# Substitutions in a nanobody against ferrous iron transport protein A

The target is ferrous iron transport protein A from Eubacteriales: MELGLDAMAPGQRGRIATLVGSGPMARRLGDLGFVQGTGITCLYRSPAGDPTAYGIRGTVIALRKQDAARVRVRL

The starting nanobody, numbered sequentially like the target: QVQLQESGGGLVQAGGSLRLSCAASGRTSGIVAMAWFRQTPGKEREFVAAIILSNDKTLYADSVKGRLTISRGNAKNTVSLQMNVLKPDDTAVYYCAALVIERDDIYAYWGQGTQVTVSS

Co-folded model of the target and the binder:
Amino acid sequence: MELGLDAMAPGQRGRIATLVGSGPMARRLGDLGFVQGTGITCLYRSPAGDPTAYGIRGTVIALRKQDAARVRVRL
Amino acid sequence: QVQLQESGGGLVQAGGSLRLSCAASGRTSGIVAMAWFRQTPGKEREFVAAIILSNDKTLYADSVKGRLTISRGNAKNTVSLQMNVLKPDDTAVYYCAALVIERDDIYAYWGQGTQVTVSS
Repeated sequence: MELGLDAMAPGQRGRIATLVGSGPMARRLGDLGFVQGTGITCLYRSPAGDPTAYGIRGTVIALRKQDAARVRVRL
Repeated sequence: QVQLQESGGGLVQAGGSLRLSCAASGRTSGIVAMAWFRQTPGKEREFVAAIILSNDKTLYADSVKGRLTISRGNAKNTVSLQMNVLKPDDTAVYYCAALVIERDDIYAYWGQGTQVTVSS
């Protein structure tokens, strides 16, 4: 099952399938390890619904929905 | 702003147990979750376990499910990692992390780590 990272719920684990788009944010996400095959865990979603914290490459990255939606994840 | 201190590491034989603790101090009011990560020399740090402090929901890496348990400690802003049936592959520096909400953003703070060595 593949979905946008923004739809990943806390507790779910998956692997990055693709990173959609181009430009500075896409390059930044790629540099942080949002590339095919990288393991990712959804750790915490703010009560307001945004941002969400993810565990990736041994660190924690918080993203807002608009940026997380650029990332496809396979559960 | 948040300081984290791990404790409880040491040397243990395979099959043995250890209990790690992590205590947060400083500006702790925004801590929403606490987590453990670990790192073996020459490898990237990896996620181990997390607990959400509002509801005690826990998350685990597949590699540790059933053997390692994260829980609240007795003191405020303290978590523990109970480590059972330890394997040499569990040898690593274990880092505590705290996730803190400030002004609609989430920040991670890290401890200095505690060494766990599992001998065969």

All binding effects are predictions from computer-modelled interfaces, so neither structures nor outcomes are measured.

## Round 1: Val32Ile/Ala108Trp

Combining Val32Ile in the nanobody's CDR1 with Ala108Trp in CDR3 ranks far worse than the start. Originally, Val32 rests against target Tyr44 and Ala108 against target Val60. With both enlarged, the nanobody cannot be placed reliably on the target. Crowding is plausible, but this round cannot assign it to either substitution.

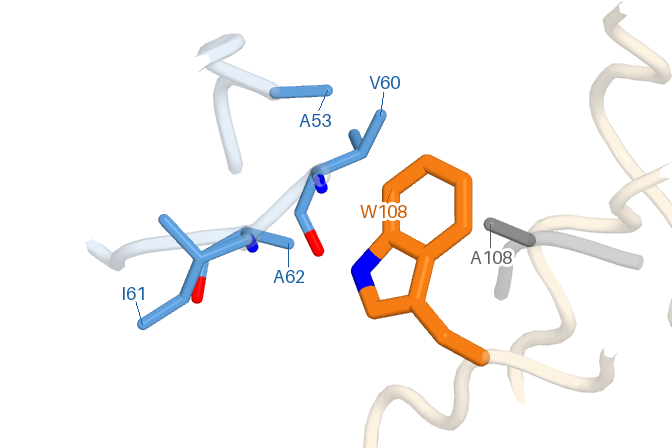
Ala108Trp near target Ala53, Val60, Ile61 and Ala62, with the old side chain gray, the new one orange and target residues blue. Here and below, any dashes link polar atoms that lie close in one sampled model; the text counts only contacts that most of the models share.

## Round 2: Val32Ile

Val32Ile alone, again made from the start, is strongly disfavored by the calculation. Isoleucine still meets target Tyr44, while the nanobody's Asp62 loses its packing against target Arg13. The extra carbon may shift how the nanobody sits, though the local contact does not explain so large a penalty.

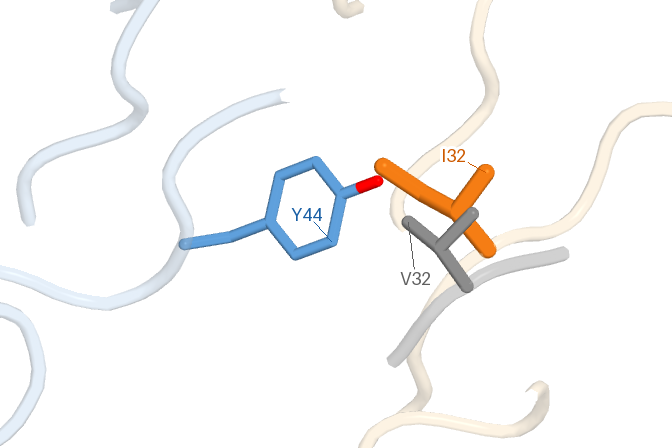
Val32Ile beside target Tyr44.

## Round 3: Val32Ala

With Val32Ala, predicted binding is essentially unchanged, and the starting design stays. Even alanine reaches target Tyr44, so valine's branches appear to add little. The packing between nanobody Asp62 and target Arg13 disappears here too, which suggests that its loss was not the main problem in round 2.

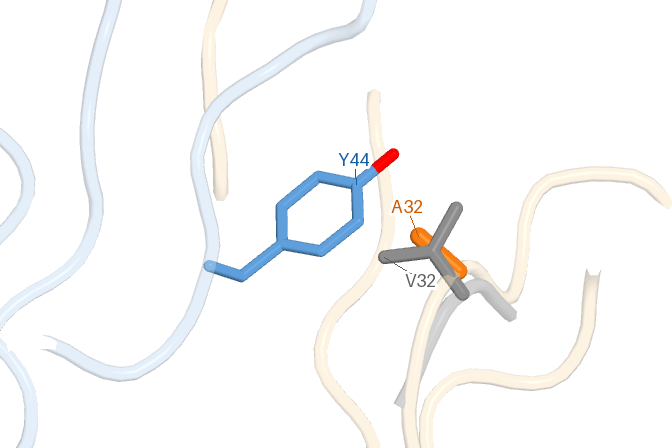
Val32Ala beside target Tyr44.

## Round 4: Asp105Trp

Asp105Trp in CDR3 improves predicted binding and becomes the best design so far. Aspartate only grazes target Pro51, Ala62 and Arg64, whereas tryptophan lies against these and Leu63. A broad indole suits a surface made of a proline ring, aliphatic groups and an arginine side chain. That packing apparently outweighs the loss of a backbone hydrogen bond from nanobody Asp104 to target Arg64.

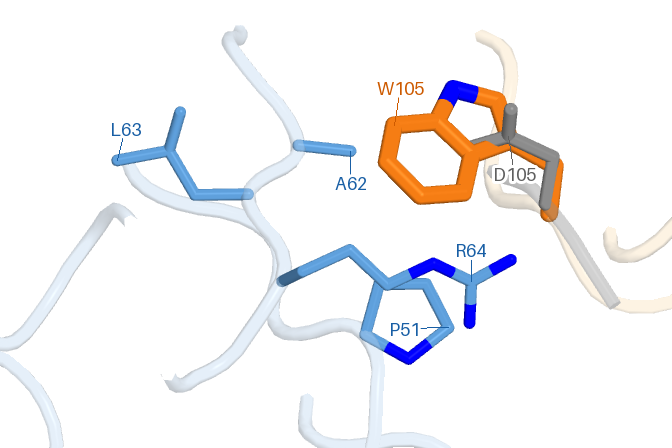
Asp105Trp with target Pro51, Ala62, Leu63 and Arg64.

## Round 5: Trp105Ser

Trp105Ser ranks worse than the best design so far, so tryptophan is kept. Serine merely brushes target Pro51 and Ala62 and no longer reaches Leu63 or Arg64. Nanobody Asp104 regains its backbone hydrogen bond, but Lys57, Ile101 and Trp110 lose target contacts. A small polar side chain seems unable to replace the ring's coverage.

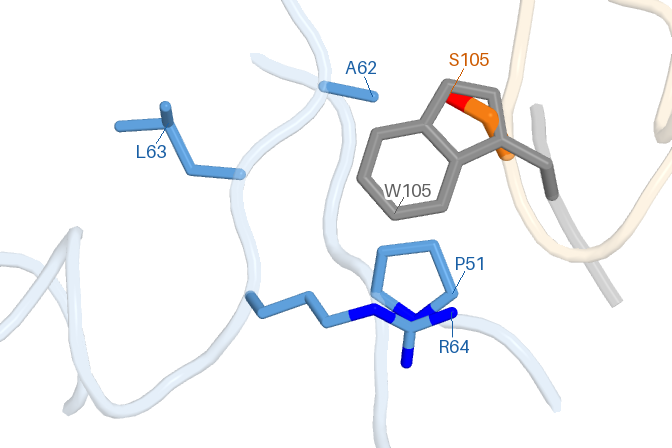
Trp105Ser with target Pro51, Ala62, Leu63 and Arg64.

## Round 6: Val32Leu

Predicted binding is sharply reduced when Val32Leu is added to the Trp105 design. Leucine keeps valine's contact with target Tyr44, but nanobody Ile101 loses that tyrosine, Ile106 loses target Thr52, and Lys57 loses its hydrogen bond to the backbone of target Pro10. The larger branched side chain may be accommodated at the expense of other contacts.

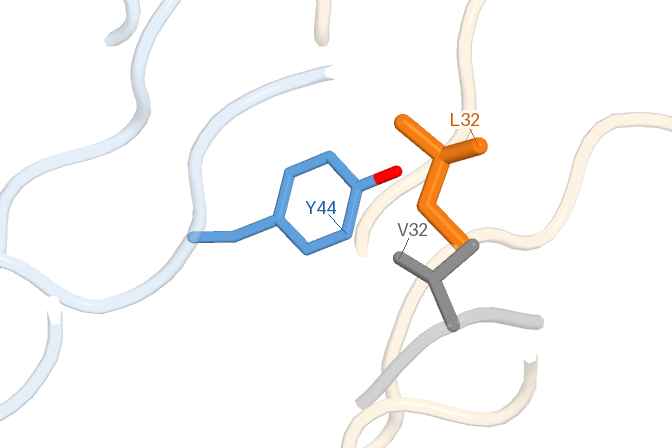
Val32Leu beside target Tyr44.

## Round 7: Val32Met

The calculation disfavors Val32Met, and valine stays. Methionine touches target Tyr44 as valine does, and nothing changes elsewhere. It is unbranched and flexible, so branching cannot be the whole difficulty at this position, but the contacts leave the result unexplained.

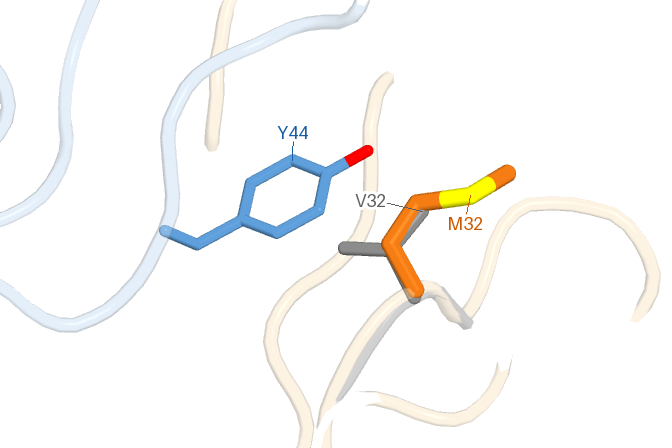
Val32Met beside target Tyr44.

## Round 8: Val32Arg

Val32Arg ranks about level with the best design so far and is not adopted. Arginine maintains the contact with target Tyr44, while nanobody Trp110 loses target Thr59. Tolerance of such a long residue argues against a simple size limit. Perhaps its charged tip can turn toward solvent, whereas larger hydrophobic residues press into the interface.

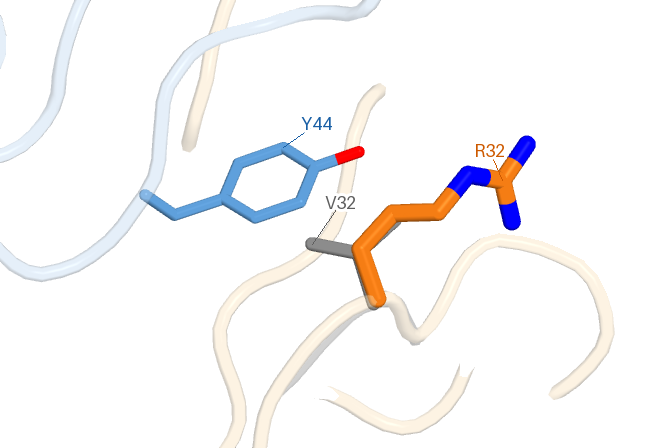
Val32Arg beside target Tyr44.

## Round 9: Ala108Trp

Ala108Trp, this time with Val32 intact, ranks far worse than the best design so far. Alanine fits against target Val60, but the tryptophan variant yields no trustworthy binding arrangement, so its contacts are unknown. This substitution is enough to cause the kind of disruption seen in round 1, probably because the indole has too little room.

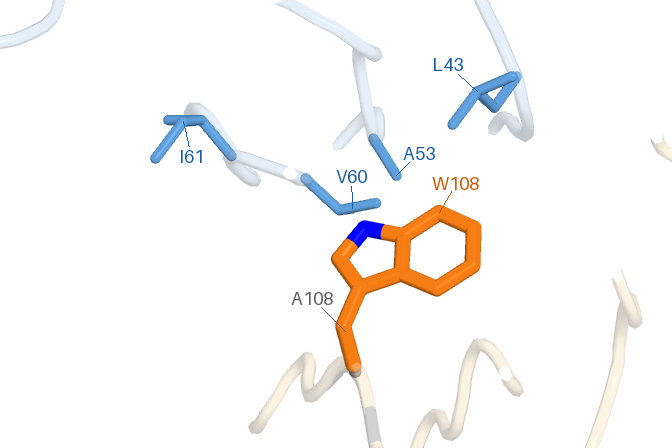
Ala108Trp laid onto the earlier design's pose, near target Leu43, Ala53, Val60 and Ile61.

## Round 10: Val32Ile

Made now in the Trp105 design, Val32Ile reduces predicted binding and is dropped. Position 32 still touches target Tyr44, but nanobody Ile101 loses Tyr44 and Ile106 loses target Thr52. Leucine brought these losses too, suggesting that both residues disturb the seating of CDR3.

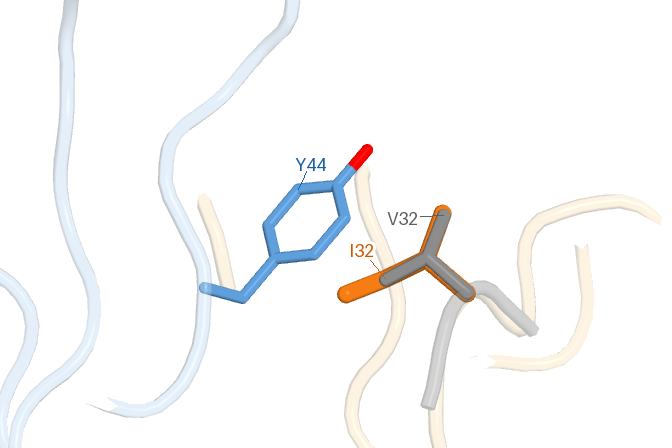
Val32Ile beside target Tyr44.

## Round 11: Asp104Ile

Asp104Ile in CDR3 is disfavored by the calculation. In the best design so far, Asp104 forms a salt bridge with target Arg64. Isoleucine cannot pair with that charge and only skims target Pro51 and Arg64, so it seems to give up an electrostatic interaction for very little packing. Aspartate stays.

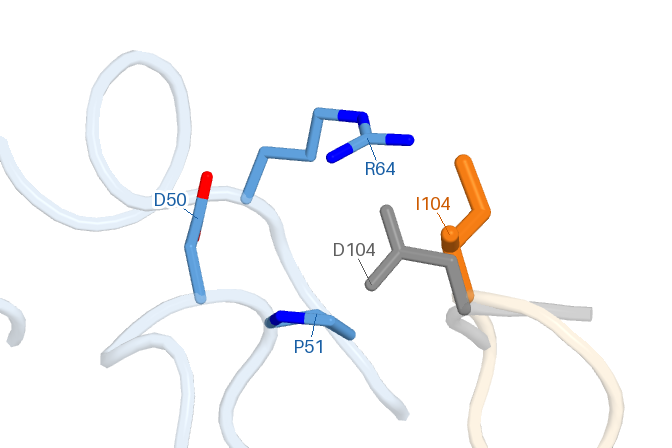
Asp104Ile near target Asp50, Pro51 and Arg64.

## Round 12: Ile106Val

Trimming a CDR3 side chain with Ile106Val makes the design rank worse. Isoleucine spans target Tyr44, Pro51, Thr52 and Ala53, while valine retains only Tyr44 and Ala53. Nanobody Ile101 also loses target Tyr44, although Phe47 gains target Thr41. Isoleucine's extra reach appears to matter, and it is retained.

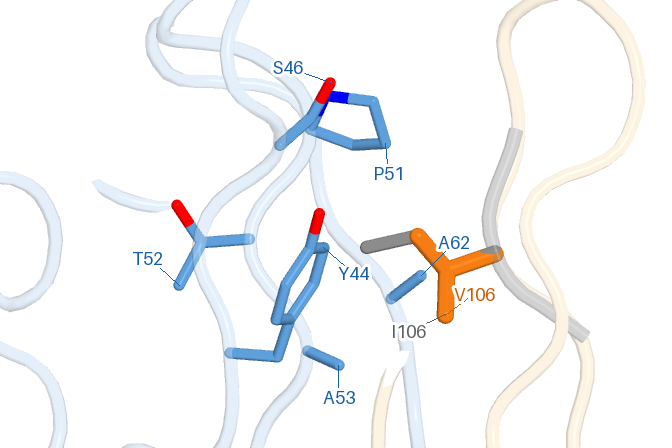
Ile106Val among target Tyr44, Pro51, Thr52 and Ala53.

## Round 13: Ala108Val

Ala108Val leaves predicted binding about the same, so alanine remains. Either residue sits against target Val60, and valine finds no new partner. Taken with the tryptophan result, this suggests room for a modest aliphatic group but no reward for adding one.

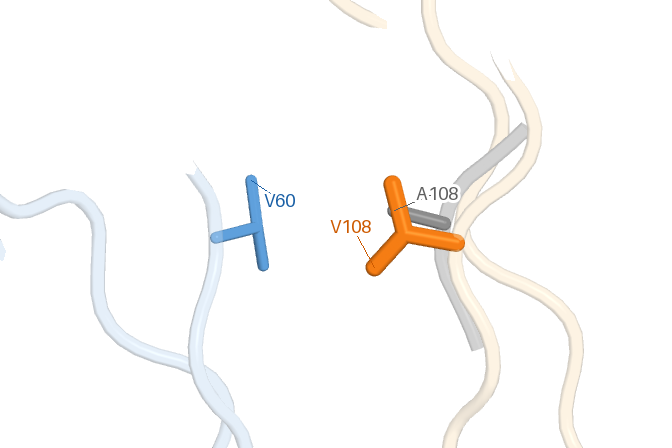
Ala108Val beside target Val60.

## Round 14: Trp105Lys

The calculation strongly disfavors Trp105Lys. Tryptophan's packing across target Pro51, Ala62, Leu63 and Arg64 vanishes, and lysine makes no persistent contact in return. Its positive charge may also be repelled by target Arg64, which would fit a larger penalty than that of neutral serine. Trp105 stays.

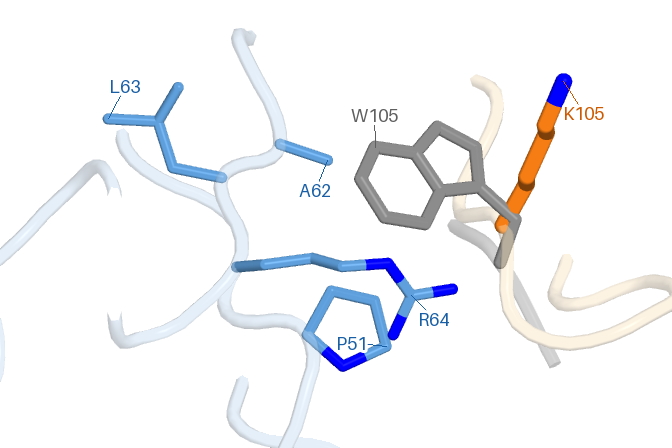
Trp105Lys with target Pro51, Ala62, Leu63 and Arg64.

## Round 15: Leu99Val/Ile101Val

The CDR3 pair Leu99Val/Ile101Val ranks far worse and is discarded. Position 99 keeps target Val60 but loses Leu43, and position 101 keeps target Tyr44 but loses Ser46.

Other contacts rearrange: nanobody Phe47 trades target Leu43 for Arg13 and Thr41, Ile52 moves from target Tyr44 to Leu43, and Lys57 loses its hydrogen bond to target Pro10. The shorter side chains may let the interface slip, though their separate effects are unknown.

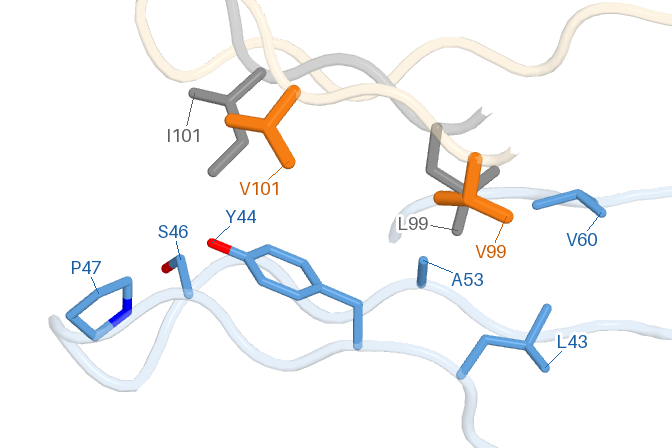
Leu99Val/Ile101Val near target Leu43, Tyr44, Ser46 and Val60.

## Round 16: Ala33Met

Ala33Met in CDR1 is favored by the calculation and joins Trp105 in the best design so far. Alanine has no lasting contact with the target, whereas methionine reaches target Leu43 and Tyr44. Its flexible, nonpolar chain is well suited to these aliphatic and aromatic strand residues. The added packing seems to outweigh nanobody Leu99 losing target Leu43 and Lys57 losing its hydrogen bond to target Pro10.

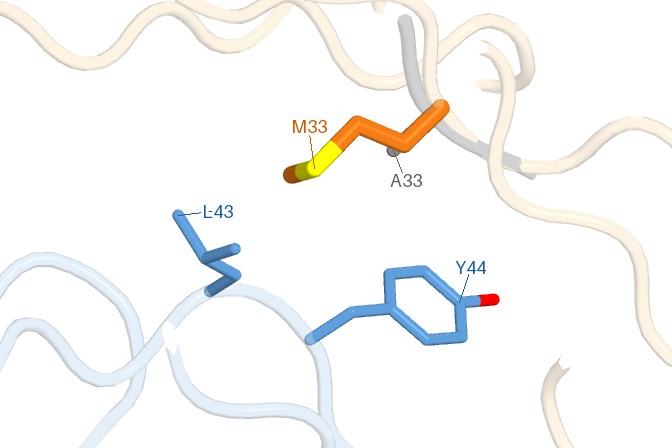
Ala33Met with target Leu43 and Tyr44.

## Round 17: Ile52Val/Leu59Ile

Predicted binding is improved by the CDR2 pair Ile52Val/Leu59Ile, and both are carried forward. Val52 preserves the contact with target Tyr44. Leu59 touches only target Gly11 in the preceding design, while Ile59 also meets Leu43.

Nanobody Leu99 regains target Leu43, and nanobody Lys65 is no longer close to the like-charged target Arg13. Closer packing and less repulsion could both contribute, but neither substitution can be credited alone.

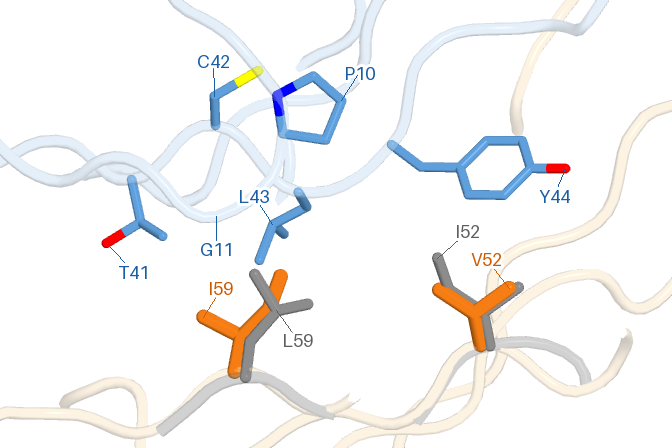
Ile52Val/Leu59Ile near target Gly11, Leu43 and Tyr44.

## The final design

The best design overall carries Ala33Met/Ile52Val/Leu59Ile/Asp105Trp. It ranks far better than the start, and its interface is predicted with confidence.

Its sequence: QVQLQESGGGLVQAGGSLRLSCAASGRTSGIVMMAWFRQTPGKEREFVAAIVLSNDKTIYADSVKGRLTISRGNAKNTVSLQMNVLKPDDTAVYYCAALVIERDWIYAYWGQGTQVTVSS

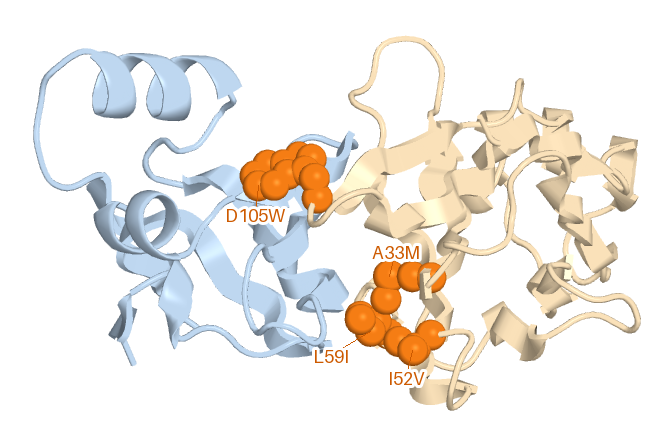
The whole final complex, with the target pale blue, the nanobody pale orange and side chains that differ from the start as orange spheres.

## What this target wants from a binder

The predictions favor fitted hydrophobic packing over the target's strands. Around target Leu43 and Tyr44, that means methionine at nanobody position 33 and the Val52/Ile59 combination. In CDR3, they favor a broad aromatic at 105 to cover target Pro51, Ala62, Leu63 and Arg64, isoleucine's reach at 106, and aspartate over isoleucine at 104. Leu99 and Ile101 are preferred to a pair of valines.

The framework supplies further modelled contacts, although no substitution tests them. Nanobody Glu44 and Asp62 form salt bridges with target Arg57 and Arg13, respectively, and nanobody Arg45 hydrogen-bonds to the backbone of target Gly58. Nanobody Phe37 and Trp110 meet target Val60, while Phe47 meets target Leu43.

The predictions argue against serine or lysine at nanobody position 105, and against tryptophan at 108, where alanine or valine suffices. At 32 they disfavor isoleucine, leucine and methionine, while alanine and arginine are tolerated without gain. Added hydrophobic bulk is favored at 33 and 105, where the original side chains make little or no contact.